# Mutating a nanobody against a Marinobacter STAS-like domain

A lysine on a helix of the target, a STAS-like domain-containing protein from Marinobacter, offered a binder two kinds of chemistry in one side chain: a hydrocarbon stem and a positively charged tip. The starting nanobody met it with an isoleucine and a glutamate.

Target sequence: MNTEKYTINGCSLASRSAAVSEREKLASAISRGSVIIYDLSSVVSVSSSYADELFGVLVMQFGLDKVLDSLKVVGANKGVLRVIAEAMKERTTVNAA

Starting nanobody (VHH): QVQLQESGGGLVQPGGSLRLSCTASESIDDSITMGWYRQISGKERELVARIEMRGPIADYSDSVKGRFTITRDNTKNTVYLQMNSLKRGDTAVYYCNAFIIGEDDLRQIWGQGTQVTVSS

Numbering runs sequentially along each chain and follows no antibody scheme. The lysine was the target's K89, and while the nanobody's CDR1 and CDR2 engaged it, CDR3 lay across a nonpolar patch formed by the target's L64, L68, L81, I84, A85 and M88.

All structures and outcomes here came from computational prediction, and none from experiment. Each candidate was made from the best design so far, called the parent sequence, and compared with it. Mutations always refer to the nanobody.

1. F99M replaced a CDR3 phenylalanine that rested against the target's L64, L68, A85 and M88. The candidate underperformed in silico and was set aside. Methionine kept the other partners but missed M88, and the binder's L106 traded the target's L81 and I84 for L68. A flexible chain probably filled this patch less well than a broad, rigid ring.

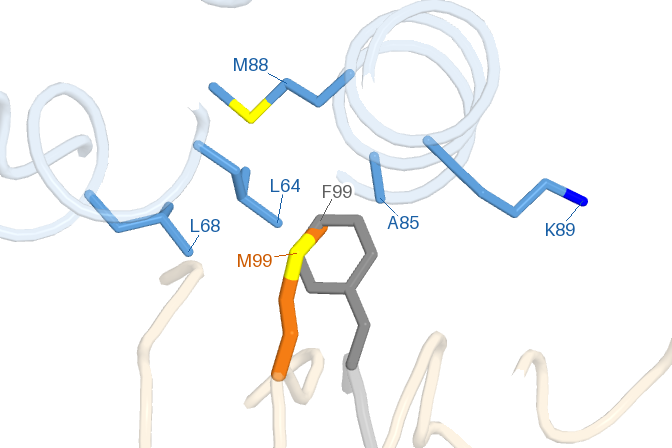
F99M is shown with target residues L64, L68, A85, M88 and K89, with the old side chain in gray, the new one in orange and the target's residues in blue. Dashes in these pictures mark polar contacts in a single prediction; the text follows the consensus of the predictions, so the two can differ.

2. R54Y exchanged a CDR2 arginine that lay near another positive charge, the target's R82. In silico the result was about level with the parent sequence, which was retained. Tyrosine found no lasting partner, and the binder's E52 lost its packing against the target's K89. Any repulsion between the arginines may have cost little.

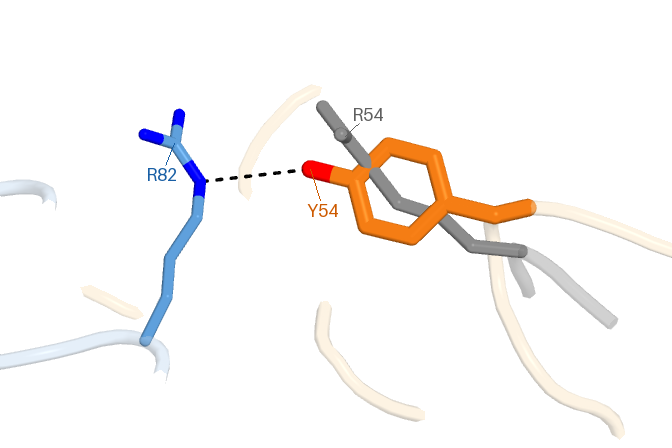
R54Y is shown beside the target's R82.

3. Q108N shortened a CDR3 glutamine that hydrogen-bonded to the target's D65 and touched L68. This candidate outperformed in silico and became the parent sequence. Asparagine preserved the bond to D65 while lying against L64 instead of L68. With one methylene fewer, the amide may have reached its acidic partner with a better fit and less flexibility to give up.

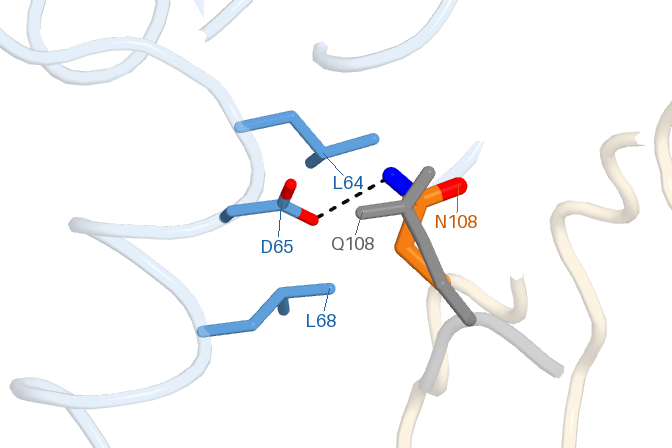
Q108N appears with the target's L64, D65 and L68.

4. I32S/R50Y changed a CDR1 isoleucine that contacted the target's A85 and K89, and a CDR2 arginine hydrogen-bonded to the target's T92. The pair underperformed in silico by a wide margin. Serine held no steady contact, tyrosine lay against the target's T93, and the nanobody shifted, forming new polar links from its D29, S31 and T33 to the target's K78, R82 and K89, respectively. These apparently did not make up for what was lost, although the two mutations could not be judged separately.

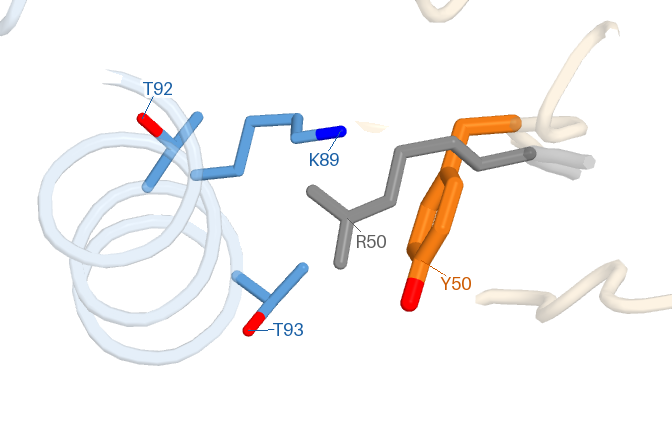
R50Y is drawn with the target's K89, T92 and T93.

5. F99A removed the ring that, in this parent sequence, touched the target's L64, A85, M88 and K89. Severe underperformance followed in silico. Alanine only grazed the target's L64 and L68, and contacts changed elsewhere: the binder's R50 lost its bond to the target's T92, while its D104 reached the target's G75. Together with F99M, this suggested that position 99 needed a large nonpolar surface, which a methyl group could not supply.

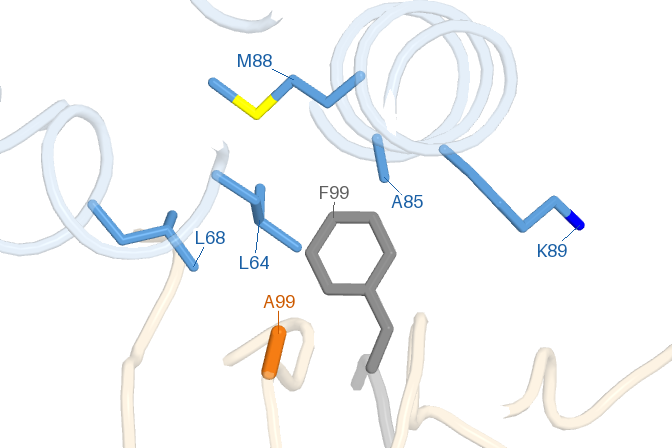
F99A is shown among the target's L64, L68, A85, M88 and K89.

6. T33D/R50H altered a CDR1 threonine lying against the target's K89, along with the arginine bonded to the target's T92. The candidate underperformed its parent sequence in silico. Aspartate added a salt bridge to K89, but histidine lost the T92 bond and merely brushed T93. The shorter reach of histidine, or the cost of stripping water from aspartate, may have outweighed the new ion pair.

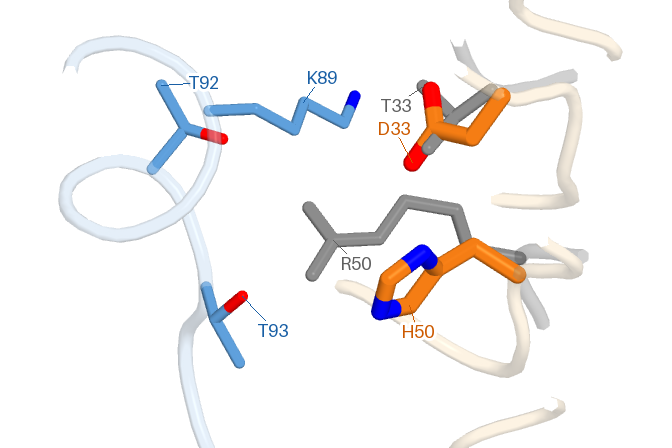
T33D and R50H appear with the target's K89, T92 and T93.

7. E52Q/R107E neutralized a CDR2 glutamate that formed a salt bridge with the target's K89 near E90, and reversed the charge of a CDR3 residue that skimmed the target's L68. Performance in silico was essentially unchanged, so the parent sequence stayed. Q52 lay against K89 and hydrogen-bonded to it, E107 remained peripheral, and the binder's D105 gained a bond to the backbone of the target's V73. These contacts may have offset the missing salt bridge.

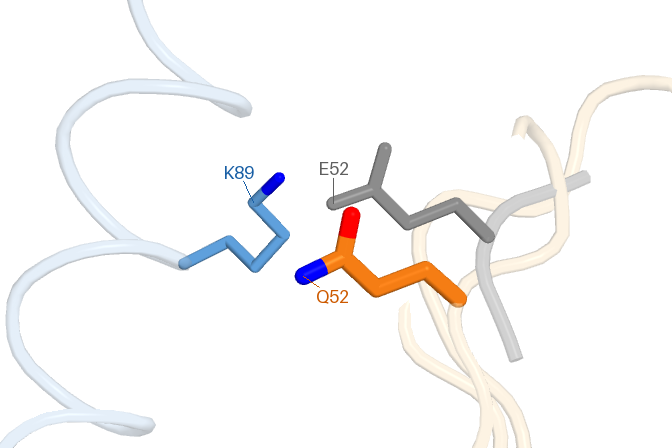
E52Q is shown beside the target's K89.

8. I101Q/E103R changed two CDR3 residues, an isoleucine that contacted the target's K78, L81 and R82, and a glutamate at the fringe of K78. In silico the pair outperformed the parent sequence, and both mutations were carried forward with Q108N. Glutamine still touched L81 and R82, arginine had no stable partner, and the backbone bond from the binder's G102 to K78 disappeared. The contacts did not explain the gain, and neither mutation could be credited alone.

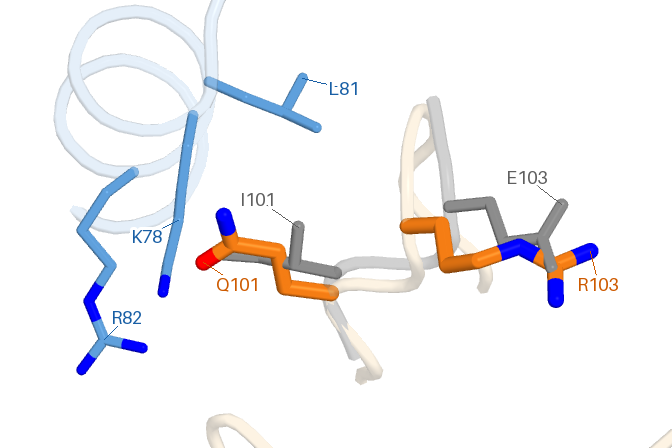
I101Q and E103R are drawn with the target's K78, L81 and R82.

9. E52Q/Q101V removed the charge paired with the target's K89 and replaced the glutamine resting on the target's L81 and R82. This combination underperformed in silico. Q52 made only glancing contact with K89, although valine touched K78 as well as L81 and R82, and the binder's D30 formed a salt bridge with K78. The looser hold on K89 was a plausible cause, leaving the effect of valine uncertain.

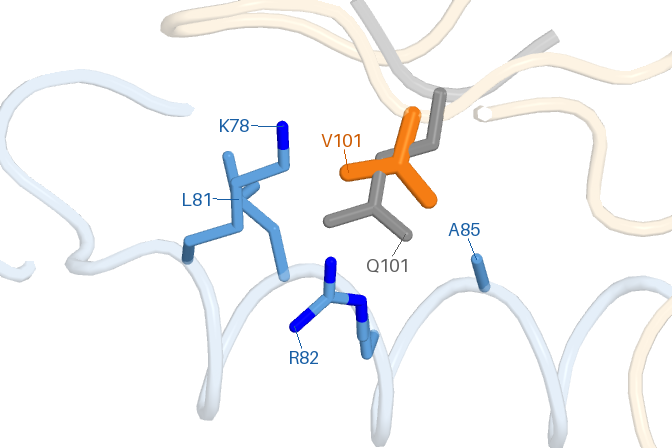
Q101V appears with the target's K78, L81, R82 and A85.

10. E52Q/D104T combined the same change opposite the target's K89 with the replacement of a CDR3 aspartate that lightly touched the target's V73 and L81. Relative to the parent sequence, it underperformed in silico. The nanobody moved, and its T104 made backbone hydrogen bonds with the target's G75 and A76. Meanwhile K89 lost its salt bridge and its contacts with the binder's T33 and F99, so new bonds at the edge of the site may have come at the expense of its center.

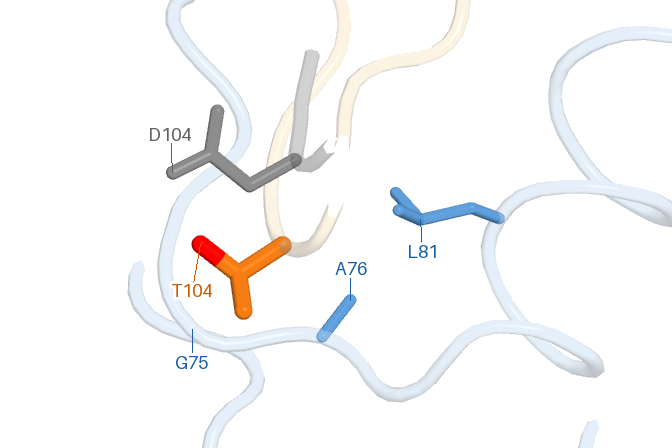
D104T is shown with the target's G75, A76 and L81.

11. E52Q/R54D changed both the glutamate paired with the target's K89 and the arginine near the target's R82. The candidate underperformed heavily in silico. D54 took over the salt bridge to K89 but sat close to the target's acidic E86, and the binder's N108 and W110 both lost their hydrogen bonds to the target's D65. Moving the negative charge along CDR2 seemed to disturb even distant parts of the interface.

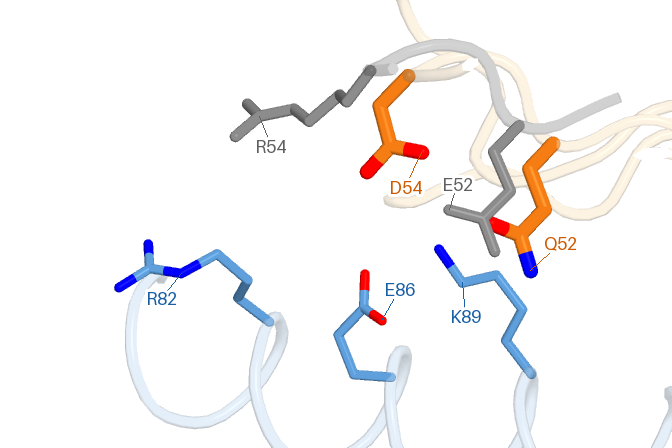
E52Q and R54D are drawn with the target's R82, E86 and K89.

12. R54D alone reversed the charge next to the target's R82. In silico it underperformed by a large margin. Aspartate did form a salt bridge with R82, while the binder's I32 lost contact with the target's K89. The new charge may have drawn the loops out of position, though the contacts hardly accounted for so large a drop. An added salt bridge was thus no guarantee of stronger predicted binding.

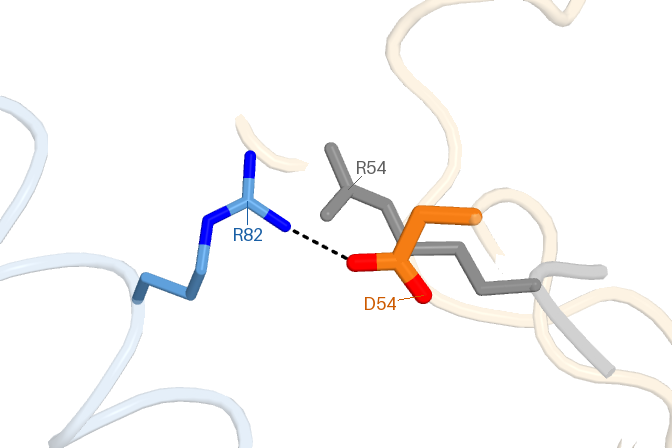
R54D appears beside the target's R82.

13. E52Q alone replaced the glutamate that lay along the target's K89 and paired with its charge, close to E90. The single mutation underperformed in silico. Glutamine kept a hydrogen bond to K89 but neither the packing nor the salt bridge. In this parent sequence, attraction to K89 probably outweighed repulsion from E90. The tie in candidate 7, which had an earlier parent and included R107E, suggested that the cost depended on context.

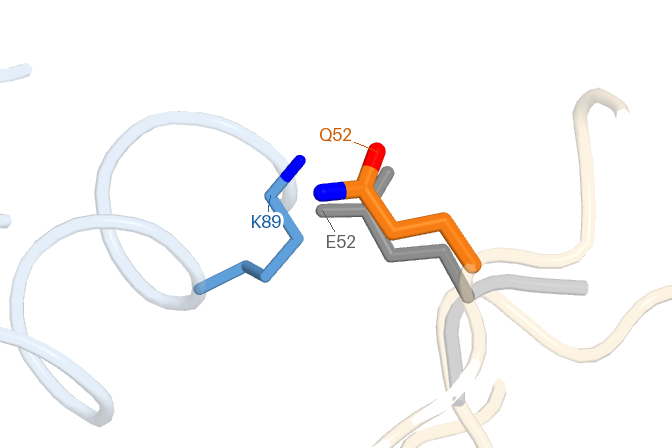
E52Q is drawn with the target's K89.

14. I32E/D104W put an acid in place of the isoleucine touching the target's A85 and K89, and a bulky ring in place of the aspartate skirting the target's V73 and L81. The result was marked underperformance in silico. The nanobody could not be placed reliably on the target, so no new contacts could be read. A charge against nonpolar A85, crowding by tryptophan, or both might have been responsible.

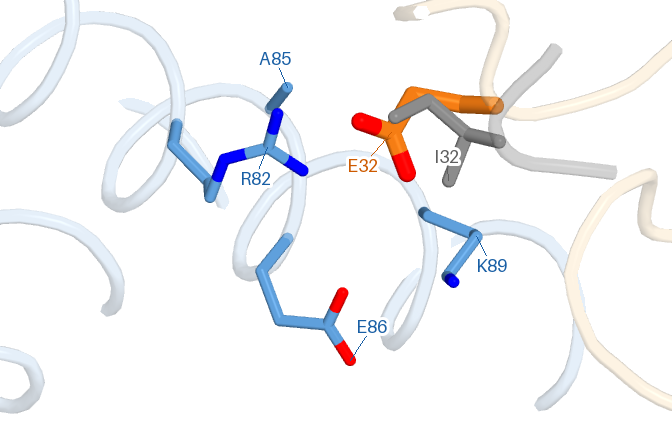
I32E is shown with the target's R82, A85, E86 and K89.

15. D104E/L106V lengthened that same peripheral aspartate and shortened a CDR3 leucine seated on the target's L81 and A85. The two together underperformed in silico. Glutamate remained at the margin of the target's V73 and L81, while valine retained L81 and A85 and added L68. The contacts gave no clear reason, although a smaller, β-branched side chain may have filled the space less snugly.

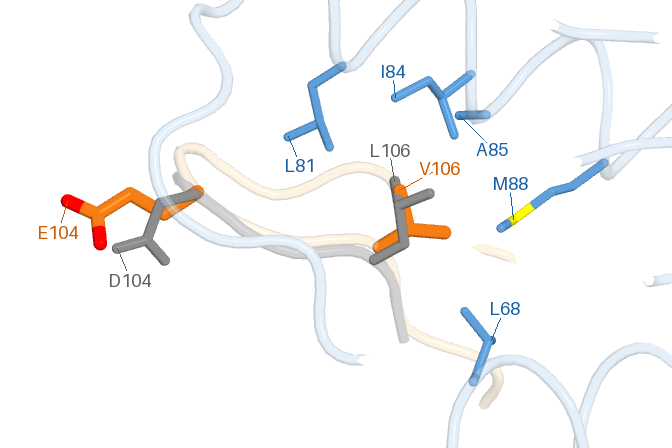
D104E and L106V appear with the target's L68, L81, I84, A85 and M88.

16. N108T replaced the asparagine that touched the target's L64 and hydrogen-bonded to D65. Threonine underperformed asparagine in silico. It made the same kinds of contact with both residues, so no lost partner explained the result. Since glutamine had also bonded to D65, the advantage of asparagine perhaps lay in the precise length and angle of that bond.

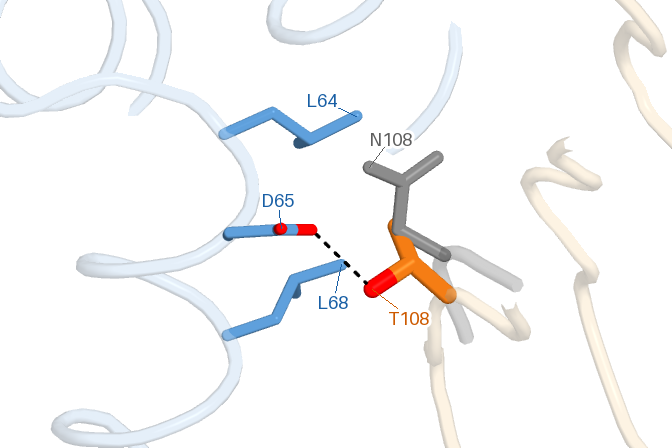
N108T is drawn with the target's L64, D65 and L68.

17. R54Q substituted a neutral amide for the arginine near the target's R82. The candidate roughly matched the parent sequence in silico and was not adopted. Glutamine, like tyrosine before it, formed no persistent contact. Position 54 therefore seemed able to do without its positive charge, even though it tolerated aspartate poorly.

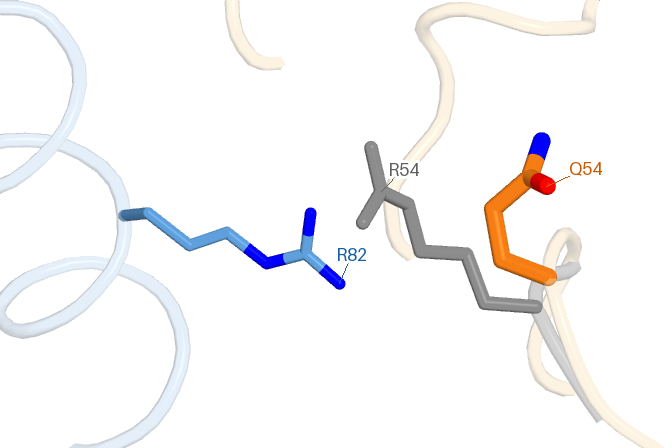
R54Q is shown next to the target's R82.

The best design was candidate 8, which carried I101Q/E103R/Q108N. It far outperformed the starting nanobody in silico, and its interface was predicted with moderate confidence.

Final sequence: QVQLQESGGGLVQPGGSLRLSCTASESIDDSITMGWYRQISGKERELVARIEMRGPIADYSDSVKGRFTITRDNTKNTVYLQMNSLKRGDTAVYYCNAFIQGRDDLRNIWGQGTQVTVSS

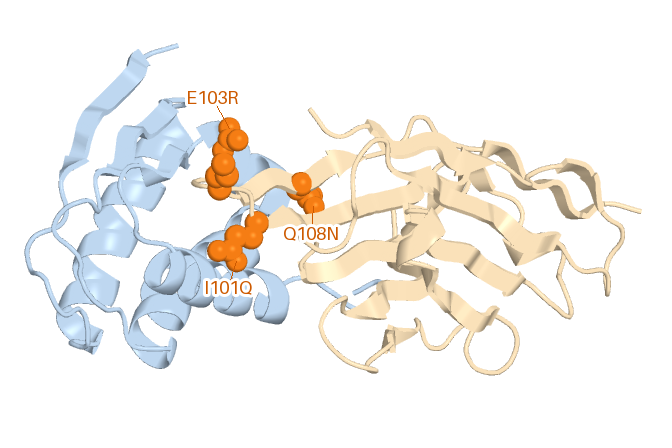
The whole final complex is shown with the target in pale blue, the binder in pale orange and the side chains changed by I101Q/E103R/Q108N as orange spheres.

Overall, the predictions favored a binder that covered the target's nonpolar helical surface and surrounded K89. In CDR3, phenylalanine at 99 spanned the target's L64, A85, M88 and K89 and was preferred to methionine and especially to alanine. The binder's L106 and I32 added nonpolar contact at A85; candidates that replaced either fared worse, though always with a second mutation present. Around K89, the binder's I32 and T33 supplied packing, and glutamate at 52 supplied a salt bridge that was preferred to a neutral amide in the final background.

Opposite the target's D65, the predictions favored asparagine at 108 over glutamine or threonine. The nanobody framework also took part, with W110 bonding to D65 and L47 resting on the target's V94. Glutamine at 101, against the target's L81 and R82, and arginine at 103 were favored as a pair. Position 54 accepted arginine, tyrosine or glutamine. The changes the predictions argued against were shrinking residue 99, placing aspartate at 54 and, less certainly, making residue 32 polar or giving up contacts around K89 for new bonds at the rim.